# Changing a nanobody against a Marinomonas YdhG-like protein

## The starting design

The starting design is a nanobody (VHH) that sits on a mostly helical face of a YdhG-like domain-containing protein from an unclassified Marinomonas. All structures and outcomes here are predictions, and no binding has been measured.

Target: MQALTSSLMLQDYLEKLPIHVKDDFEEIVSLMSLIAPDATLSLKSGMPLFEIDHEGLFGLAARSGYLSLYIPDSELLSHFEERLQPAQMGSDCFHFENLDKMNLNVIAELLSRVKSDLVHKIQHKKIDLH

Starting binder: EVQLQESGGGLVQAGGSLRLSCAASGSIIRKSENGWYRQAPGKQREVVAVILIRGRTLYVDSVKGRFTISRDNAKNTVYLQMNSLKPEDTAVYYCNVNDLSRGFRNEWGKGTLVTVSS

Predicted starting complex, target first:
């Protein structure tokens, strides 16, 4: 029941993407999916969110004129601040209007680090419980 | 439903080259992006190279300058040219198709073994 409802909500979100950010949105979410192919994609907190073992990995929100990329690990994100220029930085996200102005290699490095750190955290947690 | 078949793996000496191919069959995917992944024994599967829908390519640092991902849309086939192979490149290599038209659904090949001897 819940999985079907989440899938329908995600489909609806994707169908309603603002046209001027749609191509950039699709490219980033596809990059996210390729970096974390075993992660689950669903609509959570009003945006598409990737998760591993129910832990948030990263998410992408489409706005009217820009994209917001969310990274729950705000400390890791802060280390990328200068390299993410010209993005506007938040505490757990960054915003950009045009992917062509961004360094896609830096974004891919950030996403890979986020995935690696989360997988390590999850495996460490499982060892502690045994 | 898309079916993926890797080929081109095998045994090669360090410094050698191999070209992997991933042919897609079955349902036609109108909008997709592709990746190559590898899994060494006892390790997690890792991304090696991706080619995005607009043609941008990205590589993990350990293969930059040695590997090249490419796509032939007419043949519905993705390639990984692997040059200057090292023993640490030994792994089962998997191709992946990310289907944007089906909610970014990932489809996986069965894998092809690459063994690089010293």
């Amino acid at each position: 029941m819940q999985a079907l409802t989440s899938s329908l909500m995600l489909q609806d979100y994707l169908e309603k993407l603002p046209i001027h950010v749609k191509d950039d949105f699709e490219e980033i979410v596809s990059l996210m999916s390729l970096i974390a192919p075993d992660a689950t994609l669903s609509l959570k907190s009003g945006m598409p969110l990737f998760e591993i073992d129910h832990e948030g990995l990263f998410g992408l929100a489409a706005r009217s004129g820009y994209l917001s990329l969310y990274i729950p690990d705000s400390e890791l994100l802060s280390h990328f601040e200068e390299r993410l220029q010209p993005a506007q930085m938040g505490s757990d996200c960054f915003h950009f209007e045009n992917l062509d102005k961004m360094n896609l290699n830096v974004i891919a490095e950030l996403l890979s680090r986020v995935k690696s750190d989360l997988v390590h955290k999850i495996q460490h947690k499982k060892i502690d419980l045994h | 439903e898309v079916q993926l078949q890797e080929s081109g793996g095998g045994l090669v000496q360090a410094g050698g080259s191999l070209r992997l191919s991933c042919a897609a069959s079955g349902s036609i995917i109108r909008k997709s992006e592709n990746g190559w992944y590898r899994q060494a024994p006892g390790k997690q599967r890792e991304v090696v190279a991706v080619i995005l829908i607009r043609g941008r390519t990205l590589y993990v640092d350990s293969v930059k300058g040695r590997f090249t991902i490419s796509r032939d849309n007419a043949k519905n086939t993705v390639y990984l040219q692997m040059n200057s192979l090292k023993p640490e490149d030994t792994a089962v290599y998997y191709c992946n198709v990310n289907d944007l038209s089906r909610g970014f659904r990932n489809e996986w090949g069965k894998g092809t073994l690459v063994t690089v001897s010293s």

Numbering runs sequentially along each chain, not by an antibody scheme. In the binder's CDR2, R54 and R56 form salt bridges within an acidic patch of target D24, E27 and D100, while binder L58 rests on target L31, L104 and N105. CDR3 covers the target around E26, S30 and S33, and CDR1 also reaches E26 and S30. The binder's framework residues Y37, V50 and W108 lie over target L34 and P37.

## R to Y at position 56

Changing R to Y at position 56, in CDR2, gives a mutant that ranks lower than the starting design. The arginine pairs with target E27 and D100 and lies against L99 and L104. Tyrosine is uncharged and more rigid, but the mutant's placement is too uncertain to show what the ring does.

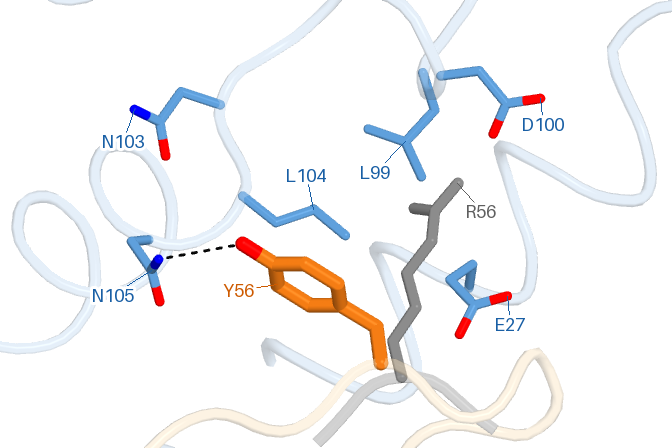
R to Y at binder position 56, with the old side chain gray, the new one orange, and target residues including E27, L99 and D100 blue. In every panel, a dashed line is a polar contact in that particular model; the text counts only contacts that most of the models share.

## F to I at position 104

With F to I at position 104, in CDR3, the design ranks about level with the start, so phenylalanine stays. Its ring touches target L14, E26, V29 and S30, whereas isoleucine finds no lasting partner. Binder K31 loses its salt bridge to target E26, but binder R105 and N106 gain hydrogen bonds to the target backbone at A39 and P37, which may compensate.

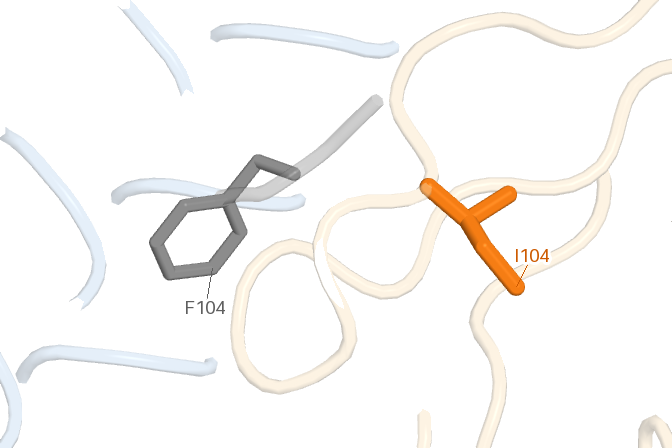
F to I at binder position 104, with the old binder overlaid on the new pose and no target residue near enough to draw.

## F to Y at position 104

F to Y at position 104 leaves the ranking essentially unchanged and is not adopted. Tyrosine keeps the contacts with target L14, V29 and S30 and reaches L41, while those with E26 and S33 drop away. This partly nonpolar patch appears to accept either aromatic ring.

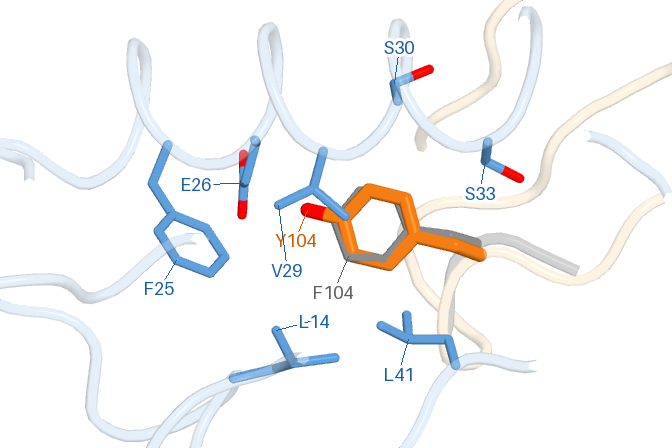
F to Y at binder position 104, among target residues including L14, V29, S30 and L41.

## N to M at position 34

The mutant with N to M at position 34, in CDR1, ranks lower than the start. Asparagine only grazes target L34, and methionine makes no consistent contact, so the interface does not explain the drop.

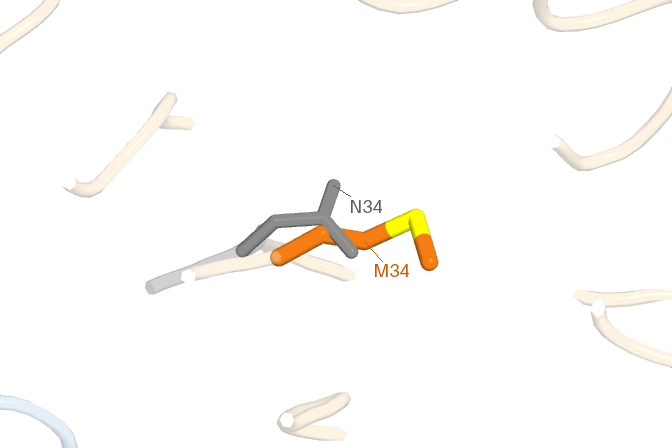
N to M at binder position 34, with no target residue close enough to show.

## N to M at position 98

Changing N to M at position 98, in CDR3, makes little difference to the ranking, and asparagine remains. Its amide hydrogen-bonds to target S30 and S33, while methionine simply rests against both serines. That packing may offset the lost bonds.

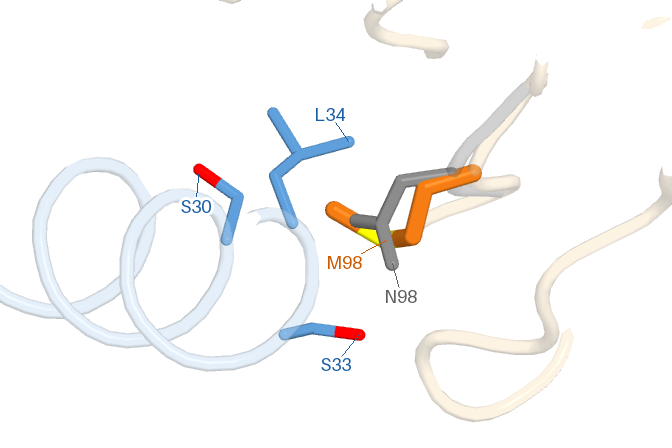
N to M at binder position 98, beside target S30, S33 and L34.

## F to M at position 104

F to M at position 104 ranks lower than the start. The flexible side chain touches target V29 and L41 but gives up L14, E26 and S30, and binder K31 loses its salt bridge. Isoleucine loses even more packing without a penalty, so the difference may be that no new hydrogen bonds appear here.

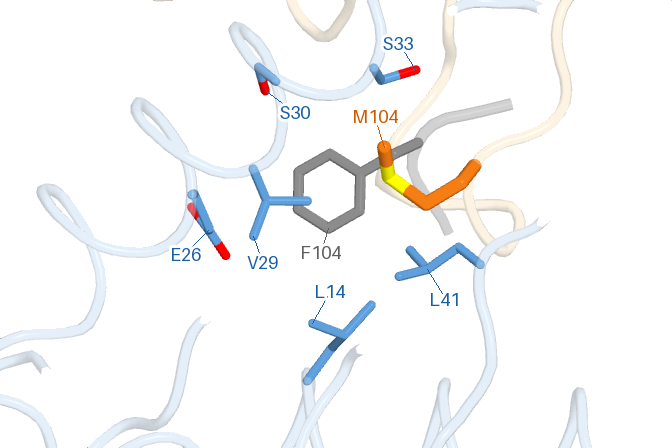
F to M at binder position 104, near target L14, E26, V29 and L41.

## R to V at position 56

After R to V at position 56, the design ranks on a par with the start, which is still the best design so far. Valine forfeits the salt bridges to target E27 and D100 and only brushes L104 and N105. Binder R54 takes over contact with target L99 and D100, so a neighbouring arginine may be covering for the missing one.

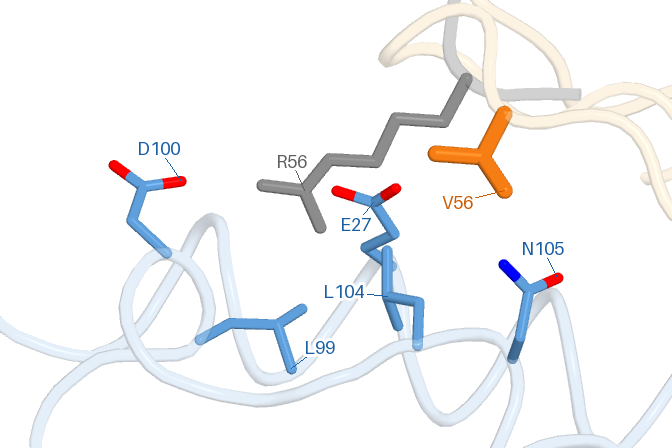
R to V at binder position 56, with target E27, L99, D100, L104 and N105.

## L to Q at position 100

L to Q at position 100, in CDR3, ranks higher and becomes the best design so far. Leucine merely leans on target E26, whereas glutamine hydrogen-bonds to the backbone of E26 and to S30. An amide can both donate and accept hydrogen bonds, which probably suits this polar stretch of helix better than a hydrocarbon does.

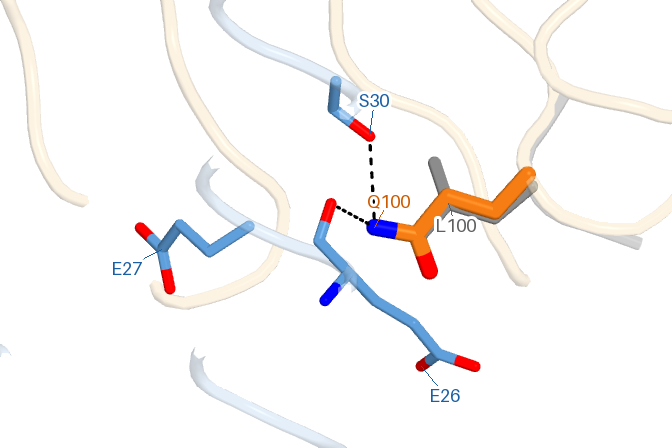
L to Q at binder position 100, facing target E26, E27 and S30.

## R to M at position 56

Made on the design carrying Q100, R to M at position 56 ranks lower. In this background the arginine's only steady contact is with target L104, and methionine keeps it. The contacts therefore leave the result unexplained.

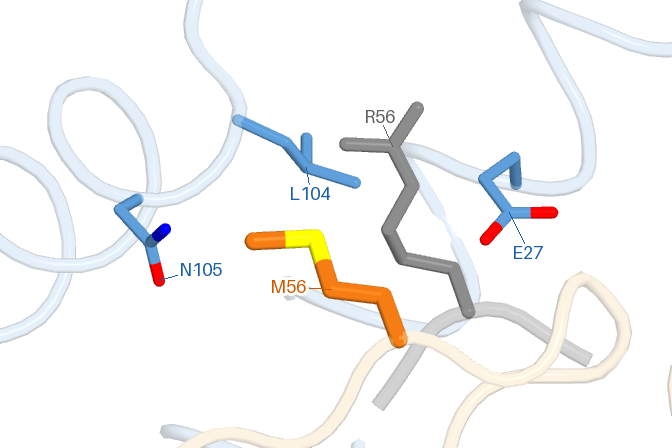
R to M at binder position 56, near target E27, L104 and N105.

## L to W at position 58

With L to W at position 58, in CDR2, the mutant ranks far higher, and the change is carried forward with Q100. Leucine touches target L31, L104, N105 and A108. Tryptophan leaves the first two and lies along N105, A108 and S112, on successive turns of one helix. The small side chains of A108 and S112 plausibly leave room for a broad, flat ring to settle.

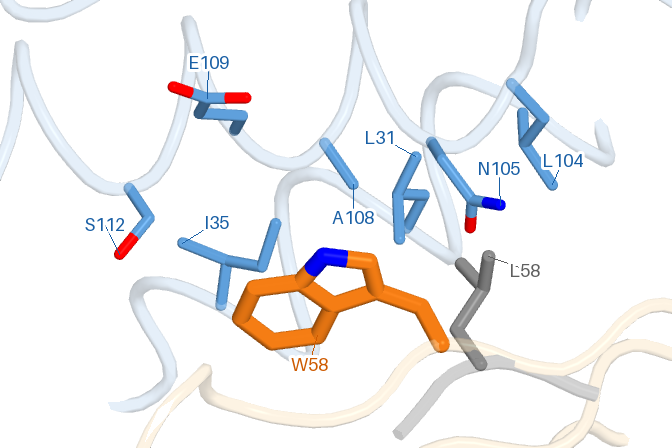
L to W at binder position 58, alongside target residues including L31, N105, A108 and S112.

## N to G at position 98

N to G at position 98 ranks far lower than the best design so far. Glycine has no side chain, so the hydrogen bonds to target S30 and S33 vanish along with the packing against S30 and L34. Since methionine is tolerated here in the starting design, filling the space may matter more than the bonds themselves. Glycine may also loosen the loop.

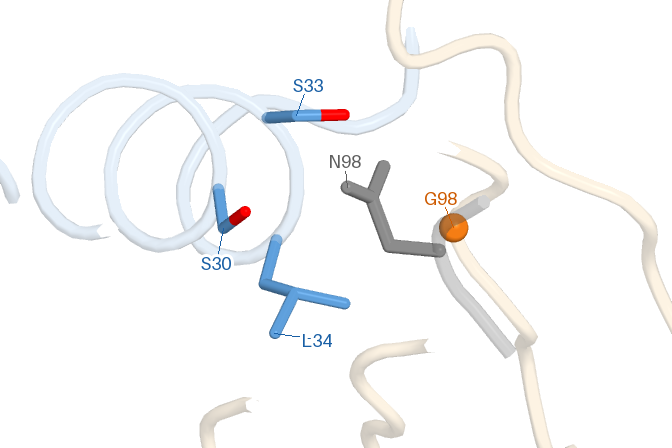
N to G at binder position 98, opposite target S30, S33 and L34.

## F to L at position 104

The design ranks far lower with F to L at position 104. Phenylalanine now spans target L14, E26, V29, S30 and L41, and leucine holds only V29. The backbone at this position also loses its hydrogen bond to target S33, and binder N106 loses its bond to that serine's backbone. Being hydrophobic is apparently not enough to replace the ring.

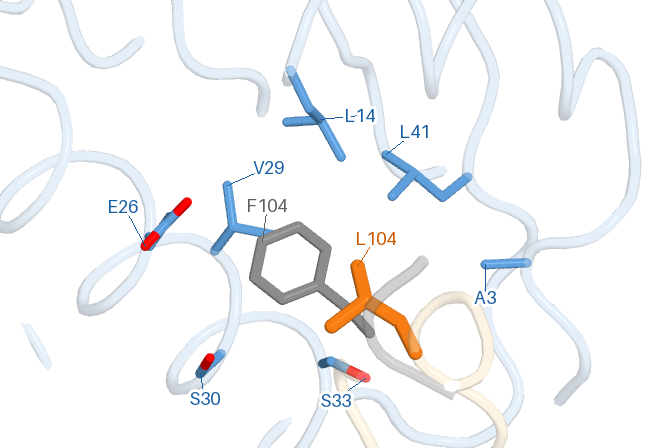
F to L at binder position 104, with target residues including L14, V29, S33 and L41.

## W to N at position 58

Changing W to N at position 58 yields a mutant that ranks far lower. Asparagine hydrogen-bonds to target N105 and still touches A108, but no longer reaches S112. The new bond seems a poor trade for tryptophan's wide coverage of the helix.

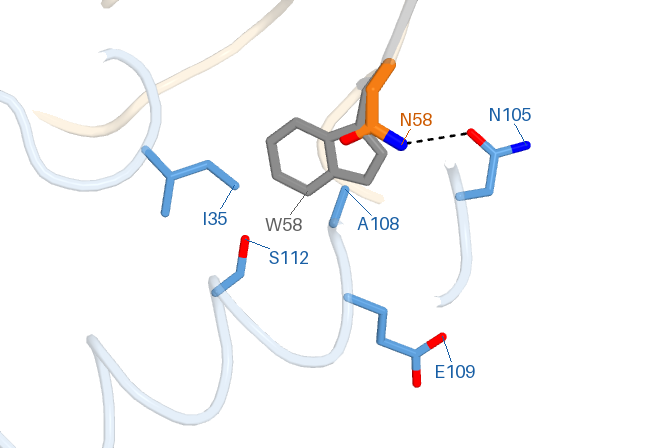
W to N at binder position 58, beside target N105, A108 and S112.

## F to N at position 104

F to N at position 104 ranks far lower than the best design so far. Asparagine bonds to target S33 and touches L41, but abandons L14, E26, V29 and S30. Binder N98 and N106 also lose hydrogen bonding to target S33. A small polar group likely covers this patch poorly and unsettles the rest of the loop.

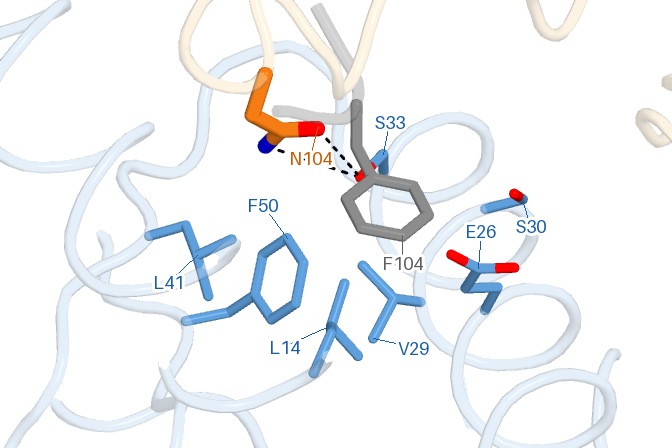
F to N at binder position 104, amid target residues including L14, V29, S33 and L41.

## N to Q at position 106

The ranking holds roughly steady with N to Q at position 106, in CDR3, and the change is not kept. The longer amide preserves the bond to the backbone of target S33 and the contact with P37, though not the bond to the serine's side chain. Binder N98 loses packing against target S30 while binder L52 gains it, so the shifts may roughly balance.

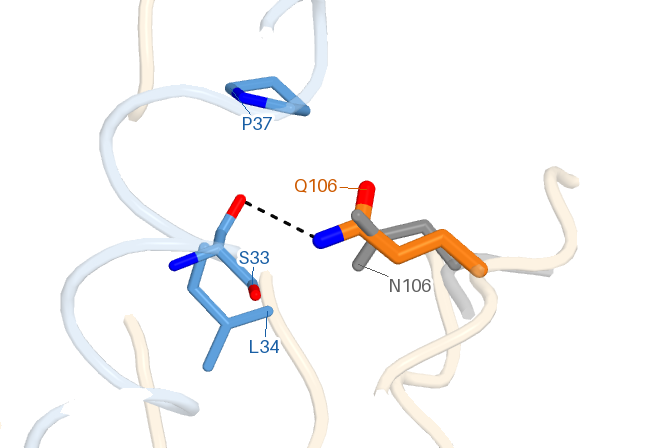
N to Q at binder position 106, next to target S33, L34 and P37.

## E to A at position 33

E to A at position 33, in CDR1, ranks higher and is kept. In the best design so far, glutamate rests on target S30 without the hydrogen bond it makes at the start. Alanine hardly reaches target S30 and L34, but binder L52 now meets S30 and binder R54 meets target D23. Removing an unpaired negative charge near an acidic surface, or simply removing bulk, may let CDR2 sit closer.

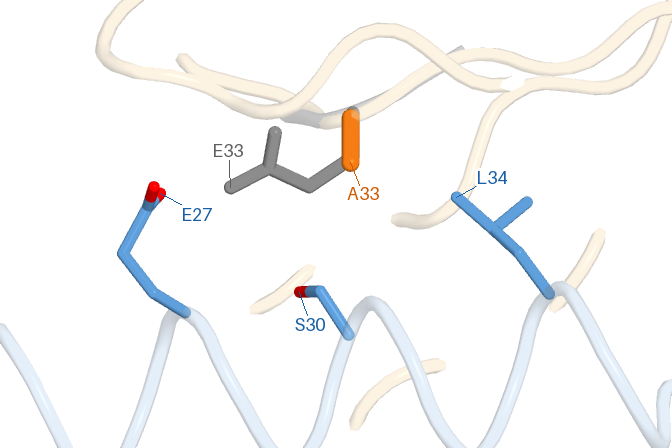
E to A at binder position 33, near target E27, S30 and L34.

## The final design

The best design overall combines E to A at position 33, L to W at position 58 and L to Q at position 100. It ranks far higher than the start, and its interface is predicted with confidence.

Final binder: EVQLQESGGGLVQAGGSLRLSCAASGSIIRKSANGWYRQAPGKQREVVAVILIRGRTWYVDSVKGRFTISRDNAKNTVYLQMNSLKPEDTAVYYCNVNDQSRGFRNEWGKGTLVTVSS

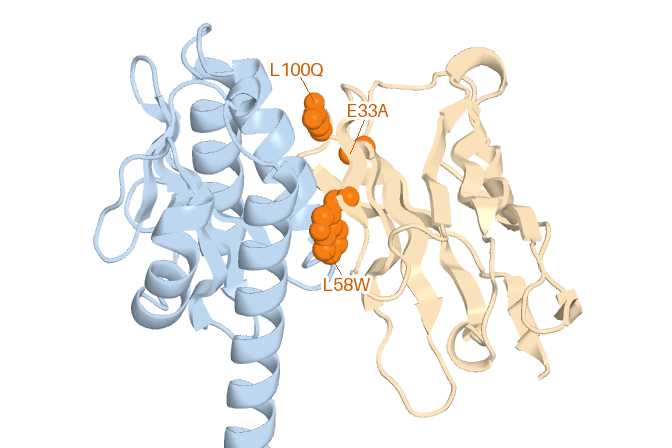
The whole final complex, with the target pale blue, the binder pale orange and the side chains that differ from the start as orange spheres.

## What this target wants from a binder

The predictions favor aromatic side chains at two binder sites. Tryptophan at 58 covers target N105, A108 and S112, and phenylalanine at 104 covers the patch around target L14, V29 and L41. In the starting design, tyrosine does about as well at 104, as does isoleucine with rearranged contacts.

Along the target's polar E26, S30 and S33, they favor binder amides: glutamine at 100, asparagine at 98 (where methionine is also tolerated) and either amide at 106. A small alanine is preferred to glutamate at binder position 33. In the final model, binder R54 and R56 pair with target D23, E27 and D100, though valine at 56 is tolerated at the start. The binder's Y37, V50 and W108 cover target L34 and P37, but no changes test them.

The changes the predictions disfavor are methionine, leucine or asparagine at binder position 104, asparagine at 58, glycine at 98, tyrosine or methionine at 56, and methionine at 34. The largest predicted setbacks all come from shrinking a side chain that lies well packed against the target.